Client: The target is small ribosomal subunit protein uS9: MDTINSIGRRKACTARVYFTKGNGKITVNGKEFKDYFPMVSIQGIILDPLKIAGAETTYDIKVTVSGGGFKGQSEAIRLAFARTLVKINEDNKKPLKEKKYLTRDSREVERKKFGKPKARKSFQFSKR

The starting nanobody, numbered sequentially along its chain, is: QVQLVESGGGMVQPGGSLRLSCAASGFIFSFLNMHWVRRAPGKGPEWVSTILAVGDPTYYADSVKGRFTISRDNAKNTLYLQMNSLKPEDTALYYCAKPRGNKGSSLDDIGYWGQGTQVTVSS

In silico complex, binder last:
């Protein structure tokens, strides 16, 4: 098996990633990774699952991504990377889950508090 | 279900050679770094060697450098350890190991071990 792939979705963004053995080359929509995402902060979002798994130079990765803005795309790619790393080695699951990189819903991502209602709260104080 | 089955152990005189094999299944062998670990009588585990998924570089404990060679055949899902110039100190149960992460050459990176194959070096 020469390729392992996954899909990640975040908001309106969809990312498909294709891992092969290699030495860390990443392309996005046919472009070199840093040319497609020139901002270092976005690069960090995408690379962090690879850093956690110790796999920054282990795989060559092809990414196709669509929809939304670059921040949403980076988060879709991050989810897809994390999912693929778990397919490769299930022992990656725990550290990636602790960072919340395996969930589509990032409700625990910090936002301004005044703009966030109680996310899962309703009147559920009915304990007797 | 991860399986690692070691073979090729046996008795050999000092200075001899053995080739160990490890048949892997239940995971994507070709995408993971792989390790050899050994446990000598009355001692704890000792990391022996590591090979990256792509086949290079390879890493060795100082006690085996120049004598042991790790290799892999990803088409056969098989890991190998060629052991030359064997010494009585190499007597141990040898294990093939799958990493916990995909990190380097530390016992801390070992996630799963086979049952082992015995290597005995005696005159």

Consultant: Structures and outcomes here are all computed, so a prediction rather than an experiment decides how each design fares.

Client: What does valine in place of the binder's Leu32, in CDR1, do?

Consultant: It gives a predicted loss against the starting design. Leucine rests against the target's Ile88 and Asn89, and the shorter valine may not reach as well. The variant has no reliable pose to confirm that.

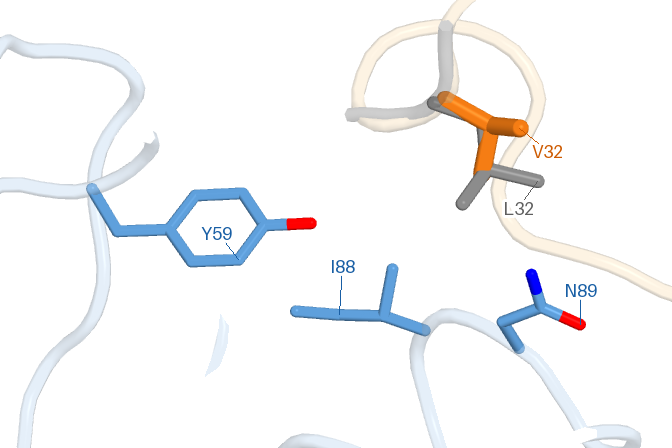
Valine (orange) in place of binder Leu32 (gray), with target Tyr59, Ile88 and Asn89 in blue. In every panel, a dashed line is a polar contact in that particular model; only those that persist from model to model count as bonds in the text.

Client: And arginine in place of Phe31, in the same loop?

Consultant: That scores far below the start. The phenylalanine ring sits among the target's Asp2, Ile4, Phe19, Thr20, Lys21, Tyr59 and Ile88, while its backbone hydrogen-bonds to Tyr59. The variant cannot be placed with confidence, but this largely hydrophobic patch probably suits a ring better than a charge.

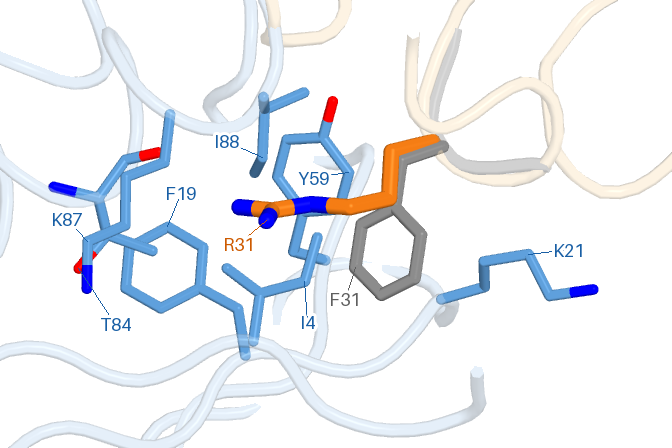
Arginine in place of Phe31, laid onto the earlier pose, with target Ile4, Phe19, Tyr59 and Ile88.

Client: What about phenylalanine in place of Leu32, with glutamine in place of Gly101 in CDR3?

Consultant: The predicted loss is large. Leucine lies against target Ile88 and Asn89, while glycine only grazes target Ala53, Asn89 and Asn92. Either larger side chain might crowd the interface, but the new pose is uncertain and the effects cannot be separated.

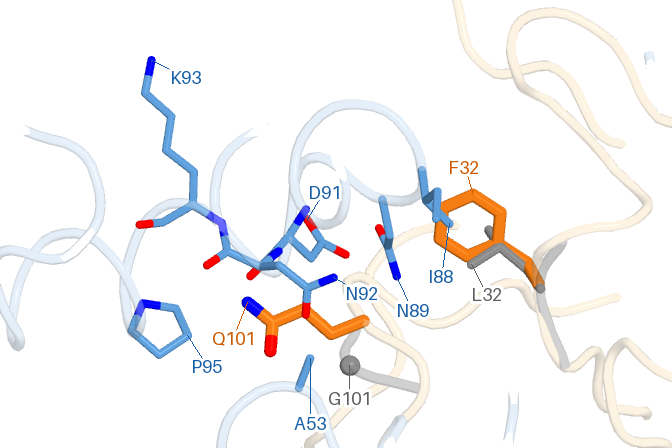
Phenylalanine in place of Leu32 and glutamine in place of Gly101, laid onto the earlier pose, with target Ile88, Asn89 and Asn92.

Client: How does isoleucine in place of Val54, in CDR2, fare?

Consultant: It scores above the start and becomes the best design so far. Valine touches the target's Lys21, whereas isoleucine meets the adjoining loop residue, Gly22. Its extra carbon plausibly extends the nonpolar contact.

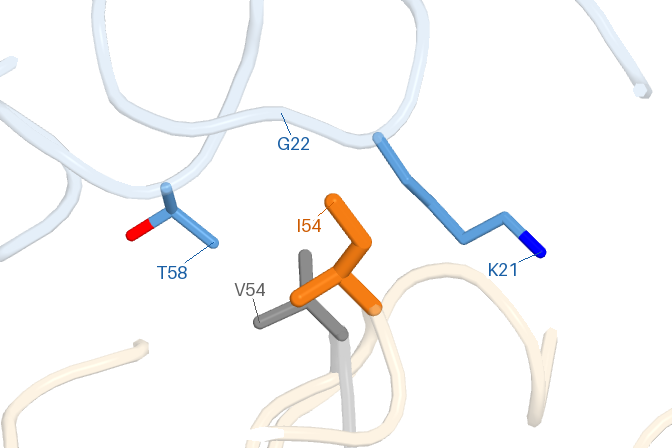
Isoleucine in place of Val54, with target Lys21, Gly22 and Thr58.

Client: Suppose that design takes leucine in place of Ile28 in CDR1 and serine in place of Asn102 in CDR3?

Consultant: The pair brings a predicted loss. Leucine keeps isoleucine's contact with target Ile4 and adds Lys87 and Ile88. Asparagine, however, hydrogen-bonds to the target's Ala53 backbone and Tyr59 and leans on Thr58, while serine merely brushes Ala53 and Gly54. Binder Phe31 also loses target Phe19, and binder Arg100 loses its backbone bond to Asn89. These losses may outweigh the added packing.

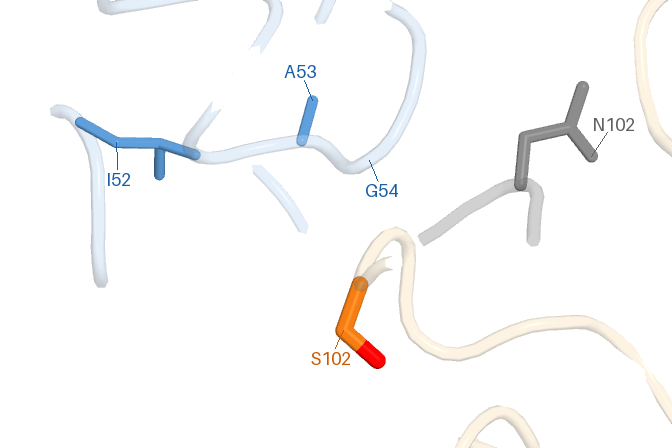
Serine in place of Asn102, the old binder laid onto the new pose, with target Ile52, Ala53 and Gly54.

Client: What of serine in place of Phe31, with isoleucine in place of CDR3's Lys103?

Consultant: This scores far below the best design so far, with no dependable pose. It removes both the ring in the hydrophobic patch and the lysine lying against target Gly54. Losing the ring is a likely cause, given the arginine result, though isoleucine may contribute.

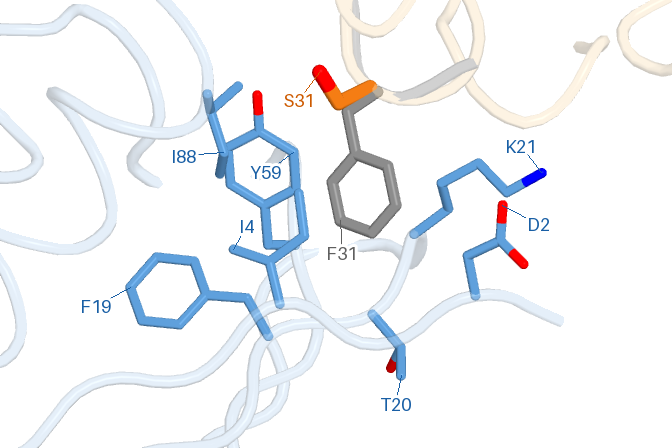
Serine in place of Phe31, laid onto the earlier pose, with target Ile4, Phe19, Tyr59 and Ile88.

Client: And arginine in place of Ile28, plus serine in place of Gly101?

Consultant: A large predicted loss follows. Isoleucine offers target Ile4 a nonpolar partner, and glycine sits lightly by target Ala53, Asn89 and Asn92. Added charge or reduced loop flexibility could be responsible, but there is no trustworthy pose to tell.

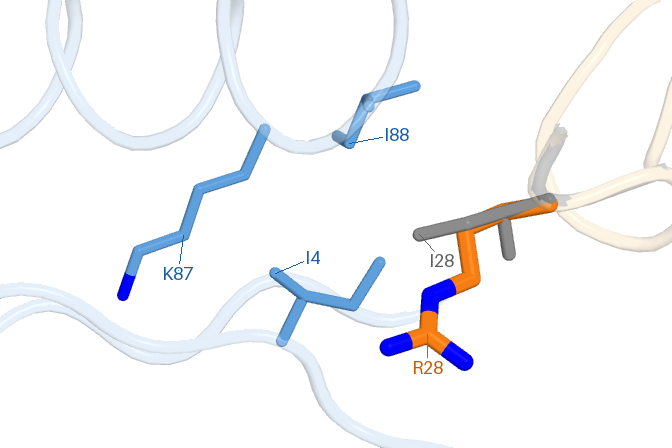
Arginine in place of Ile28, laid onto the earlier pose, with target Ile4, Lys87 and Ile88.

Client: What happens with valine in place of the binder's Ala53 in CDR2 and lysine in place of Tyr112 in CDR3?

Consultant: They yield a predicted gain, and both carry forward. Alanine hardly reaches target Lys21, while valine settles against Lys21 and Thr58. Position 112 has no consistent target contact before or after. Better packing by valine is a reasonable inference, although neither change is tested alone.

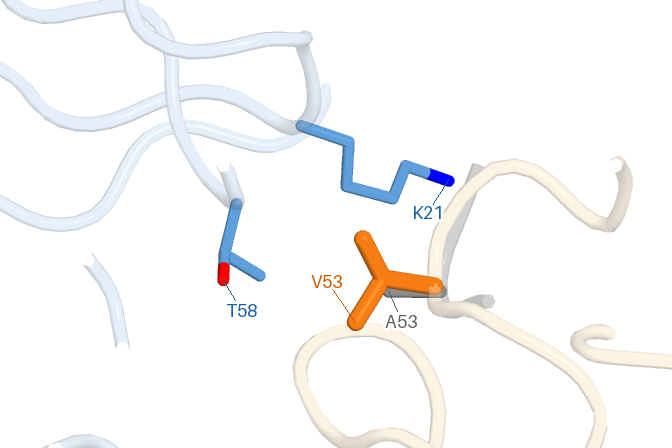
Valine in place of binder Ala53, with target Lys21 and Thr58.

Client: How about alanine in place of Asn102 and aspartate in place of Lys103?

Consultant: That design scores below the best so far. Alanine keeps the backbone bond to target Ala53 and touches Ala55, Thr58 and Tyr59, but gives up the hydrogen bond to Tyr59. Lysine lies against target Ala53 and Gly54; aspartate keeps the Gly54 contact and adds a backbone bond there. The missing asparagine amide may be the cost.

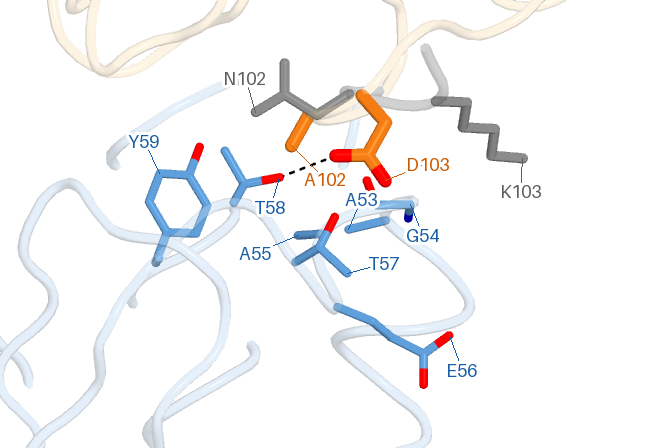
Alanine in place of Asn102 and aspartate in place of Lys103, with target Ala53, Gly54, Thr58 and Tyr59.

Client: What do serine in place of Val53 and phenylalanine in place of Gly101 do?

Consultant: Together they cause a large predicted loss. Serine only skims target Lys21 and Thr58, where valine fits closely, and binder Ile54 loses target Gly22. Phenylalanine meets target Pro95, replacing glycine's faint contacts with Ala53, Asn89 and Asn92.

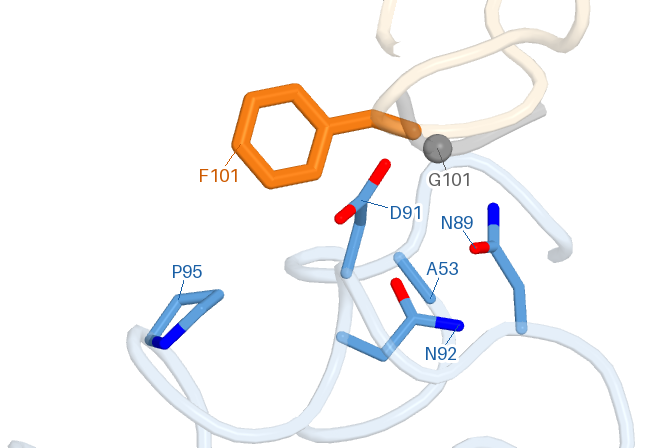
Phenylalanine in place of Gly101, with target Ala53, Asn89, Asn92 and Pro95.

Client: And serine in place of Val53 alone?

Consultant: It scores below the best design so far, by less than the pair does. The same contacts with target Lys21, Thr58 and Gly22 fade, suggesting that a small polar side chain cannot replace valine's packing. The comparison also implies that phenylalanine adds to the loss in that pairing.

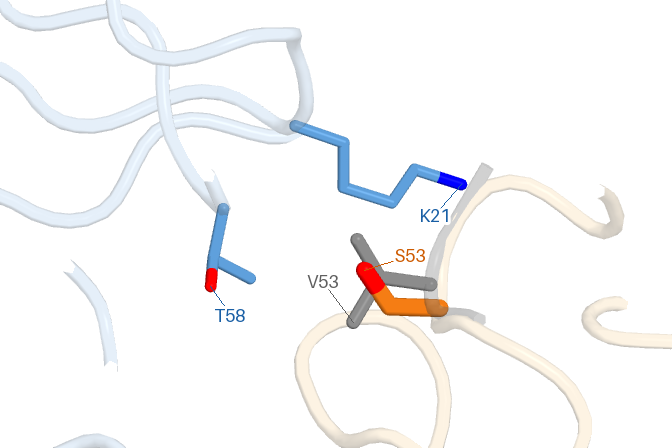
Serine in place of Val53, with target Lys21 and Thr58.

Client: What does valine in place of Leu32 do in the best design so far?

Consultant: Here the predicted loss is large. Valine scarcely reaches target Ile88 and Asn89, both of which leucine presses against. That supports the idea that this position needs leucine's length.

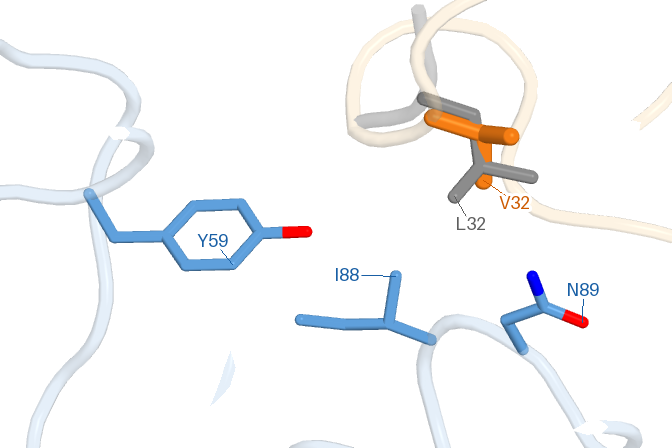
Valine in place of Leu32, with target Tyr59, Ile88 and Asn89.

Client: How does tyrosine in place of Pro99, in CDR3, fare?

Consultant: It scores about level, so proline stays. Proline's backbone hydrogen-bonds to target Asn89, while tyrosine bonds to Asn89 and Asp91. Binder Ile28 also gains packing and a backbone bond with target Ile88. The contacts do not explain why these additions bring no gain.

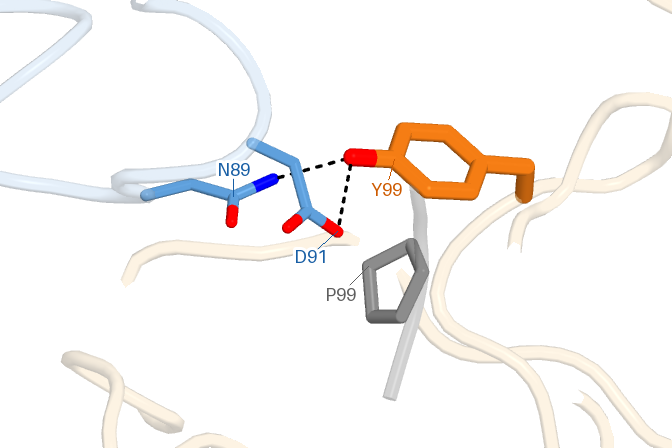
Tyrosine in place of Pro99, with target Asn89 and Asp91.

Client: What about glutamate in place of Val53, with histidine in place of CDR3's Gly111?

Consultant: This falls far below the best design so far. Valine fits against target Lys21 and Thr58, and glycine just brushes target Asp91. Glutamate might seem a partner for Lys21, but no convincing pose emerges. Lost nonpolar packing or histidine's bulk could each be at fault.

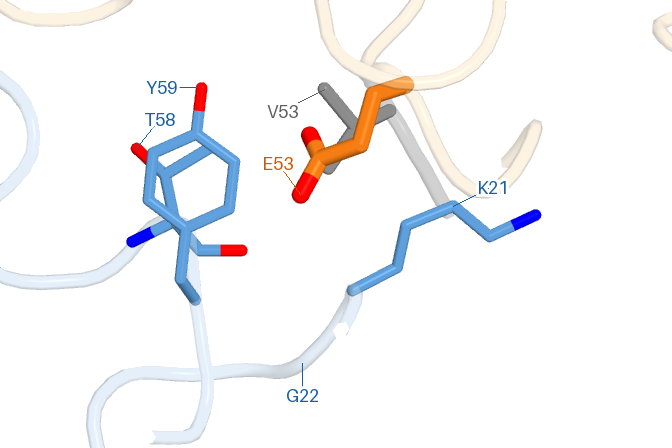
Glutamate in place of Val53, laid onto the earlier pose, with target Lys21, Gly22, Thr58 and Tyr59.

Client: And phenylalanine in place of Gly101, with aspartate in place of Lys103?

Consultant: The result is a predicted gain, and both changes are kept. Where glycine makes only glancing contact, the ring now lies on target Ile52, Ala53 and Gly54, rather than on Pro95 as in its earlier pairing. Aspartate gives up lysine's contact with target Ala53, keeps Gly54 and adds a backbone bond to it. Binder Arg100 gains contact with target Asp91, and binder Asn102 hydrogen-bonds to Thr58. Each change also appears in a losing design, so their value probably depends on how the whole loop settles.

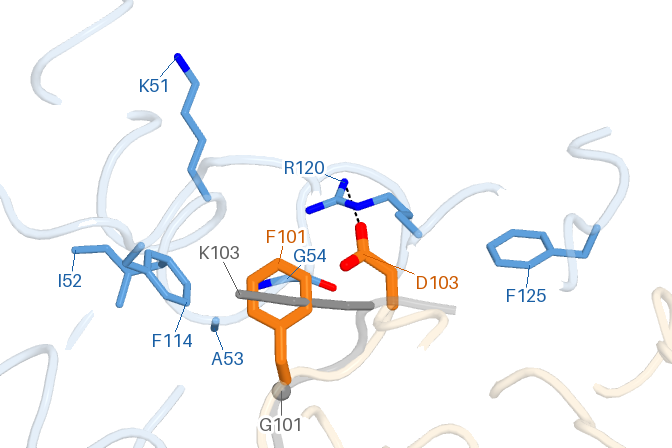
Phenylalanine in place of Gly101 and aspartate in place of Lys103, the old binder laid onto the new pose, with target Ile52, Ala53 and Gly54.

Client: Which design is best overall?

Consultant: That one, which scores far above the start and has a confidently predicted interface. It carries Val53, Ile54, Phe101, Asp103 and Lys112: QVQLVESGGGMVQPGGSLRLSCAASGFIFSFLNMHWVRRAPGKGPEWVSTILVIGDPTYYADSVKGRFTISRDNAKNTLYLQMNSLKPEDTALYYCAKPRFNDGSSLDDIGKWGQGTQVTVSS

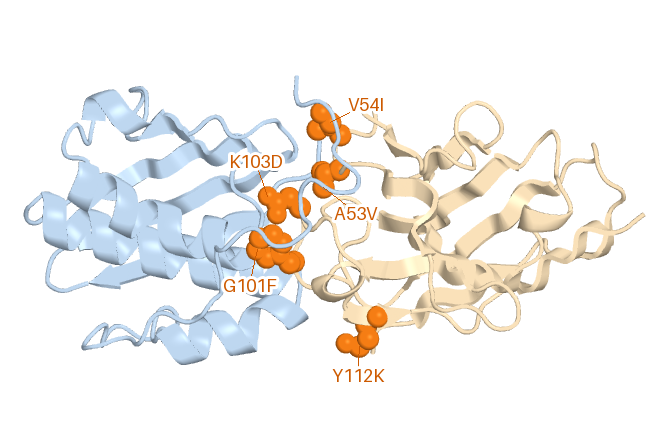
The final complex, with the target pale blue, the binder pale orange and side chains differing from the start as orange spheres.

Client: So what does this target want from a binder?

Consultant: The predictions favor a hydrophobic CDR1, with Phe31 in the patch around target Ile4, Phe19, Tyr59 and Ile88, flanked by Ile28 and Leu32. In CDR2 they favor branched nonpolar side chains, Val53 and Ile54, against target Lys21, Gly22 and Thr58.

In CDR3, the favored combination has Phe101 covering target Ile52 to Gly54, Asn102 bonding to target Ala53 and Thr58, and Asp103 bonding through its backbone to Gly54. Binder Lys98 and Pro99 hydrogen-bond to target Asn89. Lys98 also forms modelled salt bridges with target Glu90 and Asp91, as Lys112 does with Glu90, though neither lysine is tested alone.

The predictions argue against replacing the Phe31 ring, shortening Leu32 or making binder position 53 polar. Designs lacking Asn102 also score lower, though always alongside another change. Bulk at position 101 is favored only in some company, and extra contacts alone do not ensure a predicted gain.